A phenylalanine on a strand of the target sat at the heart of this site, with hydrophobic neighbours, a few charged side chains and the C-terminal tail around it. The target was the molybdopterin synthase sulfur carrier subunit from unclassified Euryarchaeota, and its partner was a 94-residue minibinder. No experiment stood behind the structures or binding outcomes; all were predictions.

Target sequence: MNDAGGVKITLLAFGPLAETLNWKRNELTVPHSTKIDAVLRILEIDEWKSQGLLVAINGLRCGFEAELGQGDELALLPPVSGG

Starting binder: DLLGMDASDVPVLWVDSIGPNTLAVAFIDENGELRVMTMPVSKRQKRLIERFFKRNNVKYKKDGDDVDGEFDSSVSAETRKRFVELLKRFLREQ

Structure prediction before any mutation:
Amino acid sequence: MNDAGGVKITLLAFGPLAETLNWKRNELTVPHSTKIDAVLRILEIDEWKSQGLLVAINGLRCGFEAELGQGDELALLPPVSGG
Amino acid sequence: DLLGMDASDVPVLWVDSIGPNTLAVAFIDENGELRVMTMPVSKRQKRLIERFFKRNNVKYKKDGDDVDGEFDSSVSAETRKRFVELLKRFLREQ
């Protein structure tokens, strides 16, 4: 496989985050060993980290330092409104 | 998998239509861990979800057939349980 461009991931965004991004599902090609934190910077949403953003790879919660692999699904979840 | 879990133990947080036939569900599993699943959903099933949100005062947005819901702190445990039961019915219909 002659793929020097990296890995292709699917992005899912929920609620007000989807409104900010103007999509609910997207695709992104990133270098090998790219961390979620870098994806947040690419999307210009790294400020959401301090607001309680949670992330999941393939349906399982993980940390922002987790690495992305080919075909991974990265879900981006804002905190629910507490009232 | 949601079918293997007790509906009263898995509170739903977010429900988003992420494609014409795909629903994404974020929930807390029996171990207290955040999970995200995707599942097939028909147009009819999306209409039933909208009706559920309206009848149970779940905050949601609608765009065409898409229904995106937020189960915030105002939503009762019983409403969350009933919604999981609805999703289980949809999964069994597949």
């Amino acid at each position: 496989m002659n793929d020097a461009g990296g890995v292709k991931i699917t992005l899912l965004a929920f609620g007000p985050l989807a409104e900010t991004l103007n999509w609910k599902r997207n695709e992104l090609t990133v270098p090998h060993s790219t961390k979620i934190d870098a994806v947040l910077r690419i999307l210009e949403i790294d400020e959401w980290k301090s607001q309680g953003l949670l992330v999941a790879i393939n349906g399982l919660r993980c940390g922002f330092e987790a690495e992305l692999g080919q075909g991974d699904e990265l879900a981006l979840l804002p905190p629910v409104s507490g009232g | 998998d949601l079918l293997g879990m007790d509906a009263s133990d898995v509170p739903v947080l977010w429900v988003d239509s992420i494609g014409p036939n795909t629903l994404a569900v974020a929930f807390i599993d029996e171990n207290g861990e955040l999970r995200v699943m995707t599942m097939p959903v028909s147009k009819r099933q999306k209409r039933l979800i909208e009706r559920f949100f309206k009848r149970n005062n779940v905050k949601y947005k609608k765009d065409g057939d898409d229904v995106d819901g937020e189960f915030d702190s105002s939503v009762s445990a019983e409403t969350r349980k009933r919604f999981v039961e609805l999703l289980k019915r949809f999964l069994r219909e597949q």

Every mutation was made in the binder, on the running best, which at first was the starting design.

The first mutant was p.Ala26Arg/p.Val36Gln/p.Glu70Lys/p.Asp72Gln. Binder Ala26 and Val36 had rested on target Phe14, with Val36 also reaching Ala75 and Leu77, while Glu70 and Asp72 met the target's tail at Ser81. The mutations likely made a far looser binder than the running best. No reliable pose emerged, perhaps because long polar side chains suited the hydrophobic patch poorly.

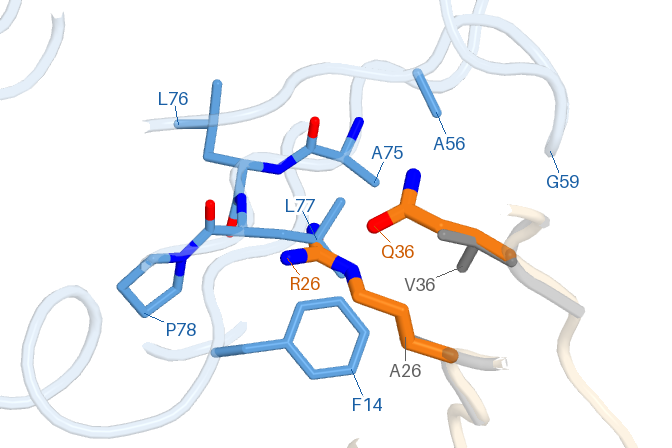
p.Val36Gln/p.Ala26Arg overlaid on the earlier pose near target Phe14, Ala75 and Leu77, with old side chains gray, new ones orange and target residues blue. Dashes in these pictures mark polar contacts in a single prediction; the description keeps to bonds found in a majority of the models.

In p.Ser17Glu/p.Ile18Phe/p.Arg35Leu, the old serine had made a backbone hydrogen bond to target Lys24, the isoleucine had touched Leu12, and the arginine Leu60. Against the running best, predicted binding was far weaker. Binder Phe18 spread across target Leu12, Ala13, Phe14, Lys24 and Arg25, whereas Leu35 only grazed Leu60. The ring's added contacts may have come at the expense of fit elsewhere.

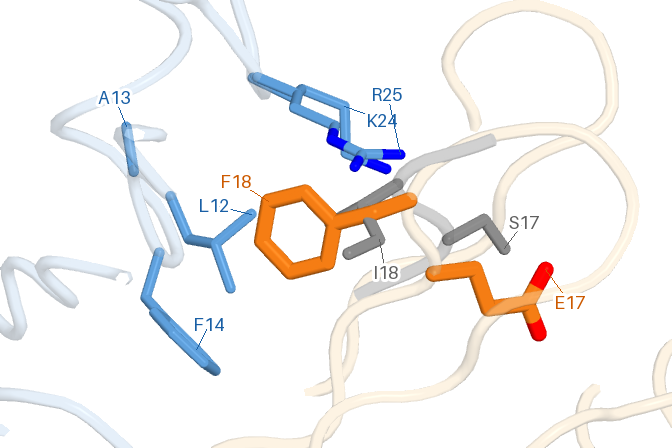
p.Ile18Phe/p.Ser17Glu beside target Leu12, Phe14, Lys24 and Arg25.

With p.Leu13Val/p.Gly19Asn/p.Ala26Gly/p.Phe71Leu, the main contact at stake was binder Ala26 on target Phe14; Leu13 and Phe71 had merely brushed target Val80. Computed affinity showed a decline from the running best. Binder Gly26 hardly reached the target, and the unchanged Trp14 lost target Gly15, Pro16 and its hydrogen bond to Pro78 while gaining Leu77. Smaller neighbours may have let the tryptophan shift.

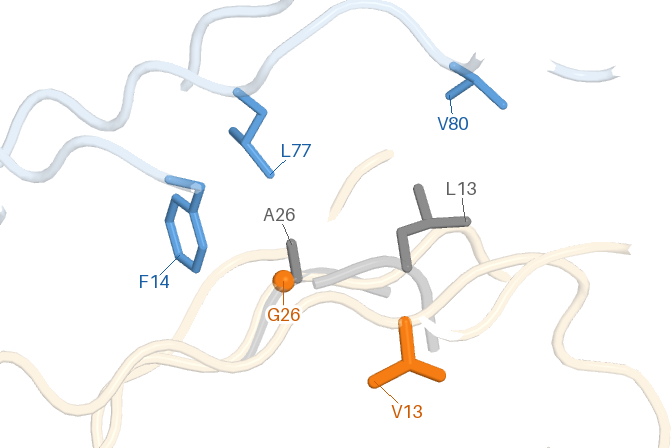
p.Ala26Gly/p.Leu13Val with target Phe14, Leu77 and Val80.

The mutant p.Trp14Tyr/p.Ser17Trp/p.Ile18Gln replaced that tryptophan, which had lain against target Phe14, Gly15, Pro16, Pro78 and Val80, along with the residues touching target Lys24 and Leu12. In silico, affinity fell sharply relative to the running best. The binder could not be placed with confidence. Tyrosine probably could not fill the indole's space, though the other mutations may have contributed.

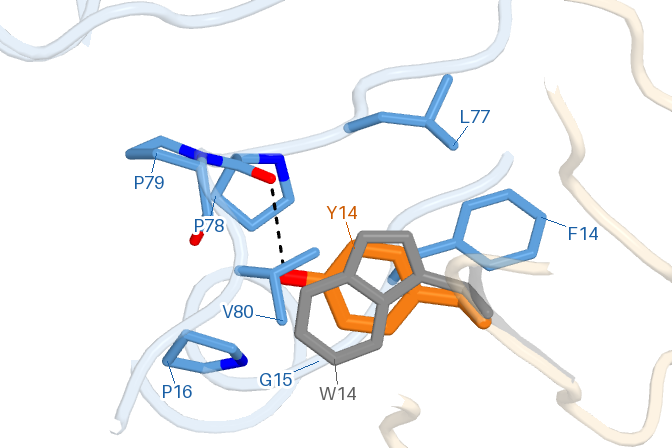
p.Trp14Tyr among target Phe14, Gly15, Pro16, Pro78 and Val80.

Before p.Arg35Ile/p.Thr38Ser/p.Asp72Leu, the arginine had leaned on target Leu60, the threonine had skimmed Leu12 and Glu73, and the aspartate had touched Ser81. For this binder, the set was predicted to hinder binding greatly. Binder Leu72 kept its contact, but Ile35 scarcely met target Leu60, and Asp16 lost its bond to target Gly15. These modest changes did not fully explain so large a drop.

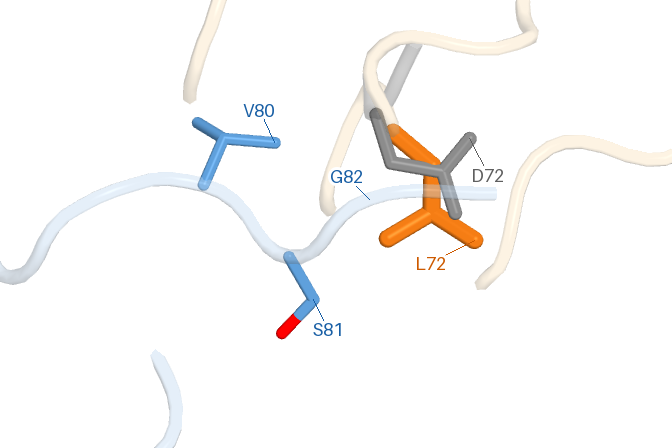
p.Asp72Leu beside target Val80, Ser81 and Gly82.

Next came p.Ile18Glu/p.Gly19Thr/p.Ala26Leu/p.Lys61Asp. Binder Ile18 and Ala26 had touched target Leu12 and Phe14 respectively, and Lys61 had formed a salt bridge with target Glu19. With these mutations, the binder was expected to bind much worse. It found no settled pose, plausibly because one new carboxylate faced a leucine and the other an acid.

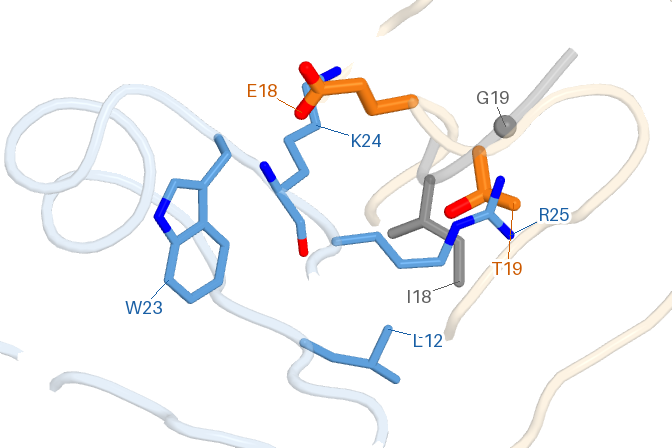
p.Ile18Glu/p.Gly19Thr overlaid on the earlier pose near target Leu12, Lys24 and Arg25.

In p.Gly19Trp/p.Arg35His/p.Lys61Leu/p.Phe71Leu, the arginine had contacted target Leu60 and the lysine Glu19, while the other two touched little or nothing. The result was likely a much looser binder than the running best. Its placement was uncertain; leucine's inability to form the salt bridge was one possible cause.

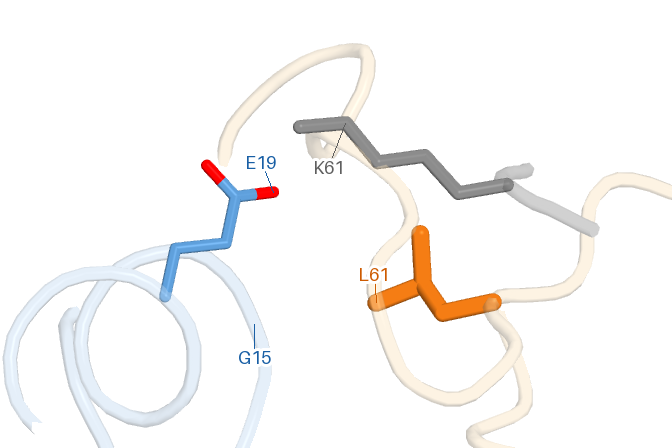
p.Lys61Leu overlaid on the earlier pose beside target Gly15 and Glu19.

The mutant p.Lys61Arg/p.Asp66Tyr/p.Asp72Phe altered salt-bridge partners of target Glu19 and Lys24, and a contact with Ser81. Modelled binding versus the running best was far weaker. No dependable complex formed. Arginine preserved the positive charge, so suspicion fell more on the exchange of two small acids for aromatic rings at polar sites.

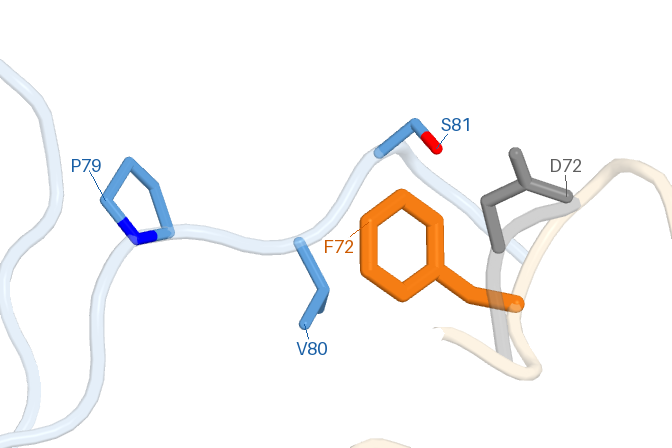
p.Asp72Phe near target Pro79, Val80 and Ser81.

In p.Asp16Ala/p.Arg35Ile/p.Glu70Ser, the aspartate had touched target Phe14 and bonded to the Gly15 backbone, the arginine had met Leu60, and the glutamate had held Val80 and Ser81. The affinity prediction was a steep decline from the running best. Binder Ala16 still touched target Phe14, but Ser70 hardly reached the tail, and binder Asp72 and Ser73 lost contacts with target Ser81. Shortening residue 70 may have loosened the hold on the whole tail.

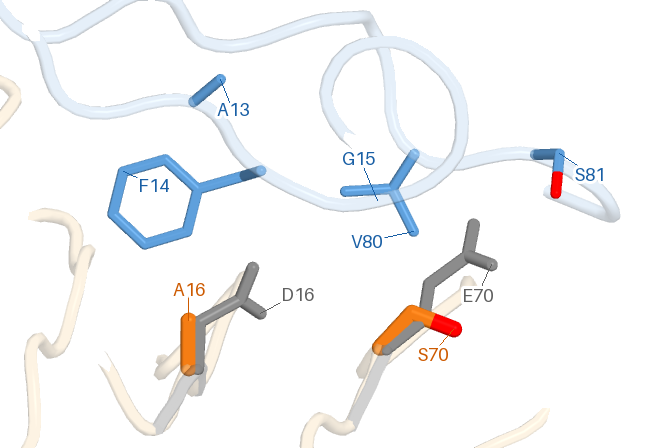
p.Asp16Ala/p.Glu70Ser with target Phe14, Gly15, Val80 and Ser81.

For p.Ser17Asp/p.Leu34Tyr/p.Lys61Tyr/p.Asp68Trp, the old leucine had nestled against target Leu54, Arg61 and Leu77, the lysine had paired with Glu19, and the serine and aspartate had engaged Lys24. Computed affinity dropped far below that of the running best. No credible pose remained, possibly because charge pairs with both target Glu19 and Lys24 were removed together.

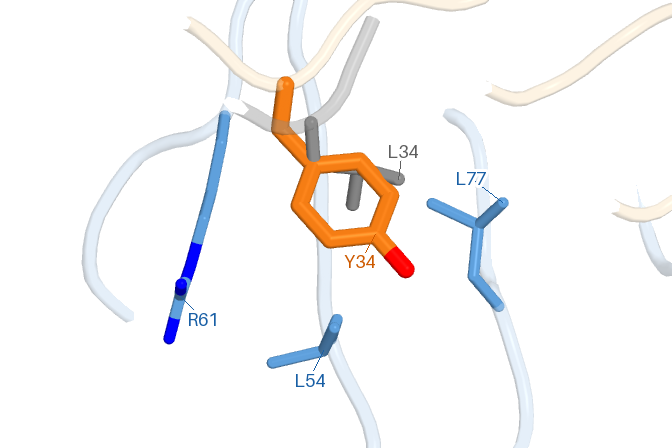
p.Leu34Tyr beside target Leu54, Arg61 and Leu77.

The mutant p.Trp14Phe/p.Asp16Tyr/p.Asp72Glu changed two residues lying on target Phe14 and one on Ser81. In the model, it hindered binding severely. The binder's new phenylalanine retained only target Pro78, without the hydrogen bond. Binder Tyr16 kept the aspartate's contacts and Glu72 gained a bond to target Ser81, so the missing indole seemed the likeliest cause, although binder Asp66 also lost its salt bridge.

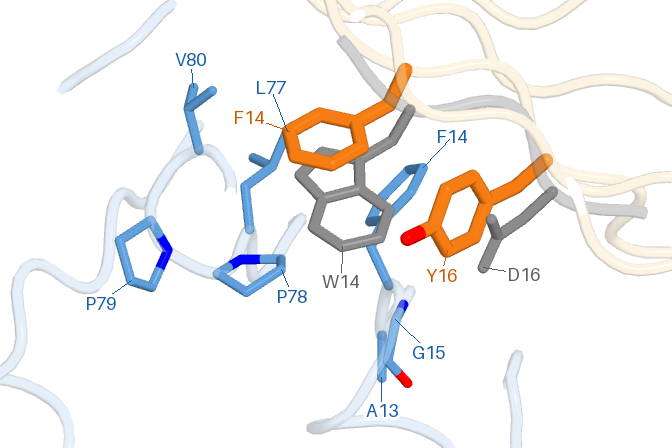
p.Trp14Phe/p.Asp16Tyr among target Phe14, Gly15, Pro78 and Val80.

In p.Trp14Val/p.Ala26Ile/p.Glu70His/p.Ser73Thr, the first two residues had shared target Phe14, and the other two had hydrogen-bonded to the target's tail. So altered, the binder was expected to bind far worse. Its position could not be resolved. Valine offered little of tryptophan's flat surface, which may have left a gap at the centre of the interface.

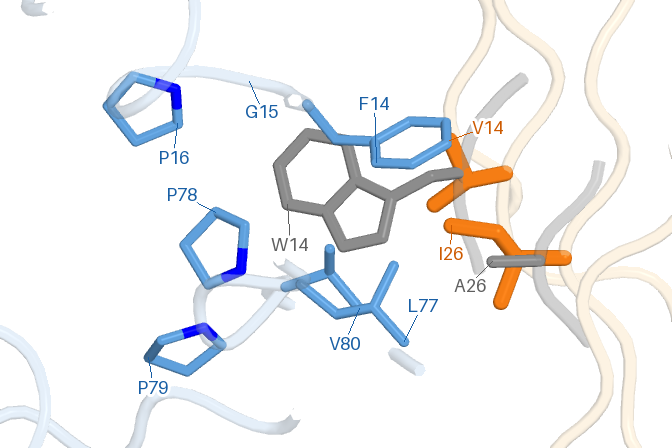
p.Trp14Val/p.Ala26Ile with target Phe14, Pro16, Leu77 and Pro78.

Before p.Ala26Leu/p.Val36Ala/p.Glu70Leu, the alanine and valine had covered the patch around target Phe14, and the glutamate had bonded to Ser81. These mutations likely left the binder far looser than the running best. No trustworthy pose was found. Redistributing bulk may have spoiled the fit, and a leucine side chain could not hydrogen-bond to the tail.

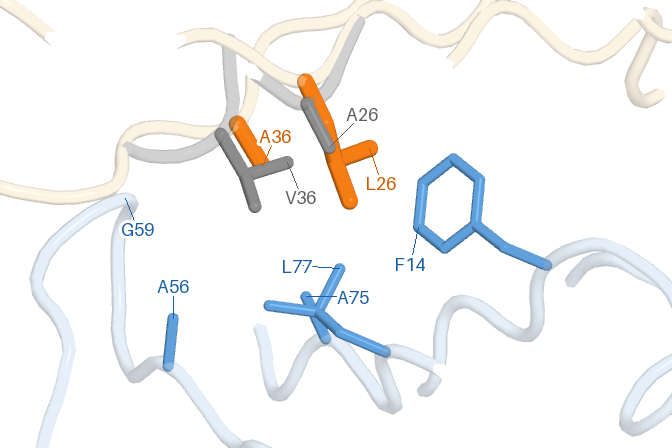
p.Val36Ala/p.Ala26Leu overlaid on the earlier pose near target Phe14, Ala75 and Leu77.

The mutant p.Pro11Val/p.Trp14Phe/p.Asp16Arg/p.Glu33Asp combined two positions lacking stable contacts with the tryptophan and aspartate that met target Phe14 and Gly15. Compared with the running best, predicted binding was much weaker. There was no clear pose to inspect, but the result fitted the other replacements of binder Trp14.

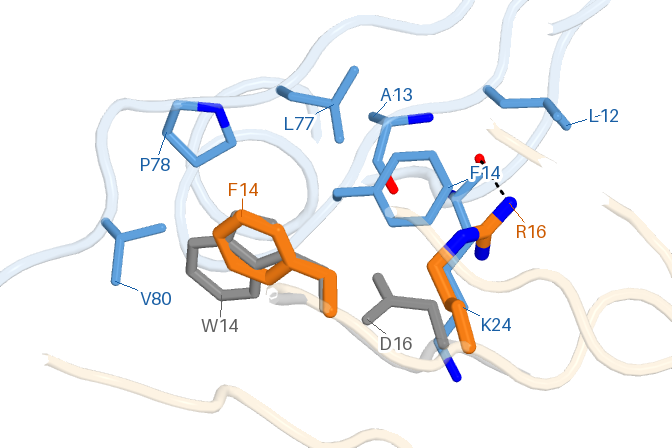
p.Trp14Phe/p.Asp16Arg near target Ala13, Phe14, Lys24 and Pro78.

In p.Asp16Asn/p.Glu50Tyr/p.Ser73Gly, the aspartate had bonded to the backbone of target Gly15, the serine had bonded to Ser81 and Gly82, and the helical glutamate had no lasting contact. Computed affinity showed an improvement over the running best, and this mutant took its place. Binder Asn16 bonded to the target Ala13 backbone while staying on Phe14. Binder Gly73 kept the backbone bond to target Ser81, and Asp72 gained a hydrogen bond to that serine. Asparagine can donate to a backbone carbonyl as aspartate cannot, which may have helped, but no mutation was tested alone.

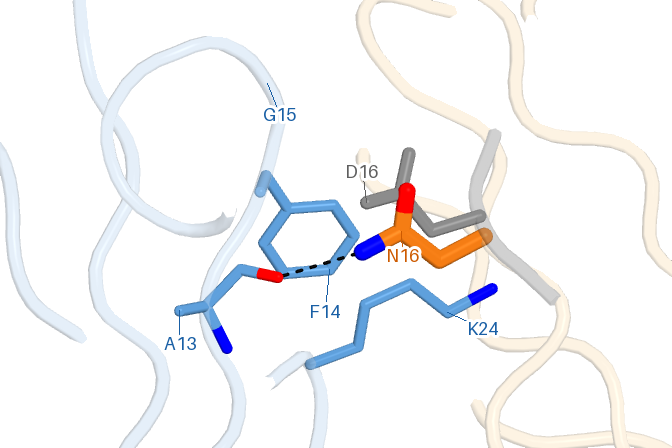
p.Asp16Asn beside target Ala13, Phe14 and Gly15.

On that background came p.Ser17Val/p.Met37Ile/p.Thr38Arg. The serine's backbone had bonded to target Lys24, the methionine had no regular partner, and the threonine had grazed target Glu73. In silico, affinity declined relative to the running best. Binder Val17 kept the backbone bond, and Arg38 formed a salt bridge with target Glu73 while approaching the like-charged Arg25. The contacts alone did not account for the decline.

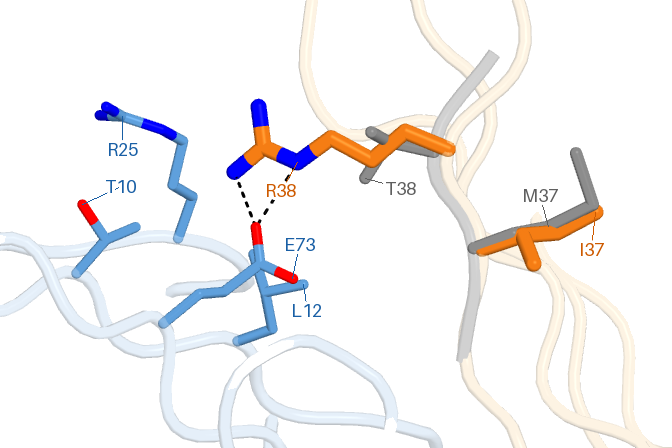
p.Thr38Arg/p.Met37Ile near target Leu12, Arg25 and Glu73.

In p.Leu34Tyr/p.Arg35Leu/p.Lys61Glu/p.Phe71Trp, the leucine had touched target Leu54 and Arg61, the arginine Gly59 and Leu60, the lysine Glu19, and the phenylalanine, faintly, Val80. The combination was predicted to hinder binding greatly. Binder Tyr34 preserved the leucine's contacts, but Leu35 lost a hydrogen bond to target Gly59, and binder Glu61 sat close to target Glu19. Turning a salt bridge into repulsion probably contributed.

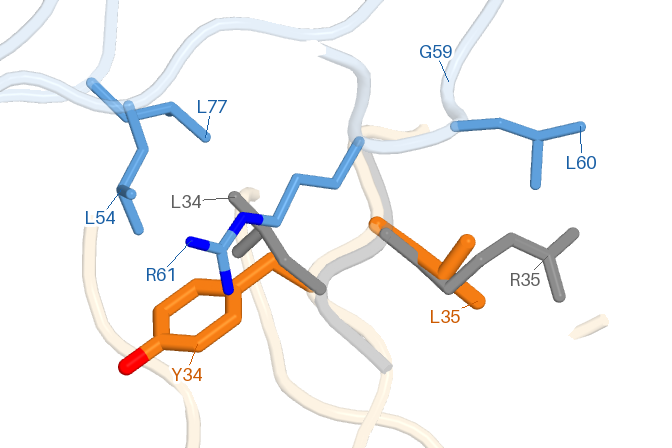
p.Leu34Tyr/p.Arg35Leu with target Leu54, Gly59, Leu60 and Arg61.

The mutant p.Pro11Ser/p.Ser17Val/p.Thr38Arg/p.Asp63Asn again changed the residues beside target Lys24 and Glu73, now with two that made no consistent contact. With these mutations, the binder was expected to bind better, and it became the running best. Binder Arg38 both lay against target Glu73 and formed a salt bridge with it, still near Arg25. Binder Leu13 gained target Val80, and Leu34 regained target Leu77 but lost its backbone bond to Arg61. Since p.Ser17Val/p.Thr38Arg had also appeared in a weaker mutant, the difference presumably lay in keeping Met37 or adding p.Pro11Ser/p.Asp63Asn, acting indirectly.

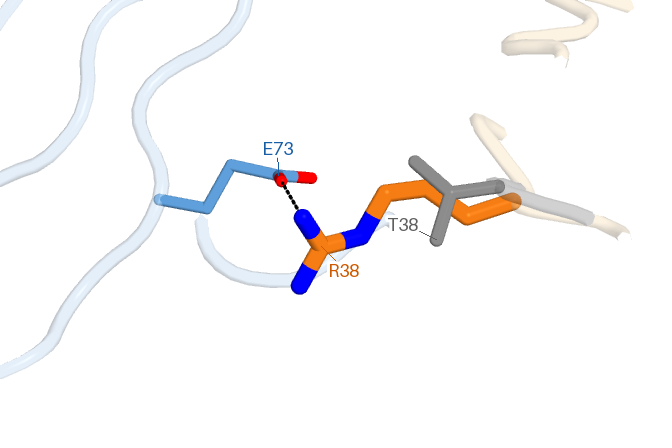
p.Thr38Arg beside target Glu73.

That mutant was the overall best, with predicted binding far better than at the start. It carried p.Pro11Ser/p.Asp16Asn/p.Ser17Val/p.Thr38Arg/p.Glu50Tyr/p.Asp63Asn/p.Ser73Gly.

Final binder: DLLGMDASDVSVLWVNVIGPNTLAVAFIDENGELRVMRMPVSKRQKRLIYRFFKRNNVKYKKNGDDVDGEFDGSVSAETRKRFVELLKRFLREQ

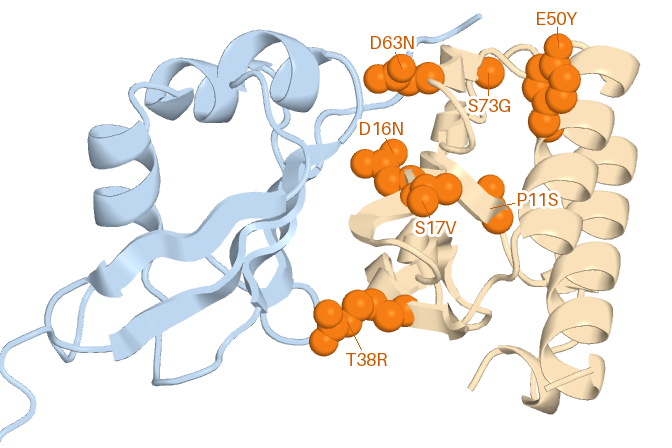
The final complex, with the target pale blue, the binder pale orange and side chains that differ from the start as orange spheres.

The predictions favored a closely fitted hydrophobic centre with polar partners around it, though mutations always came in groups and each position's role remained an inference. Binder Trp14 spanned target Phe14, Pro16, Pro78 and Val80, and every mutant replacing it fared far worse, even with another aromatic ring. The best designs kept small alanines at binder positions 24 and 26, and aliphatic Ile18, Leu34 and Val36 against the target's leucines.

Around that centre, the predictions favored asparagine at binder position 16 for the target's backbone, Arg35 along target Leu60, and Glu70, Asp72 and the backbone of residue 73 for target Ser81. They also favored complementary charges: binder Lys61 for target Glu19, Asp66 and Asp68 for target Lys24 and, depending on the accompanying mutations, Arg38 for target Glu73. The changes to avoid in the binder were shrinking Trp14, enlarging Ala26, putting polar groups on the hydrophobic patch, replacing Arg35 or Glu70, and removing or reversing the salt-bridging charges.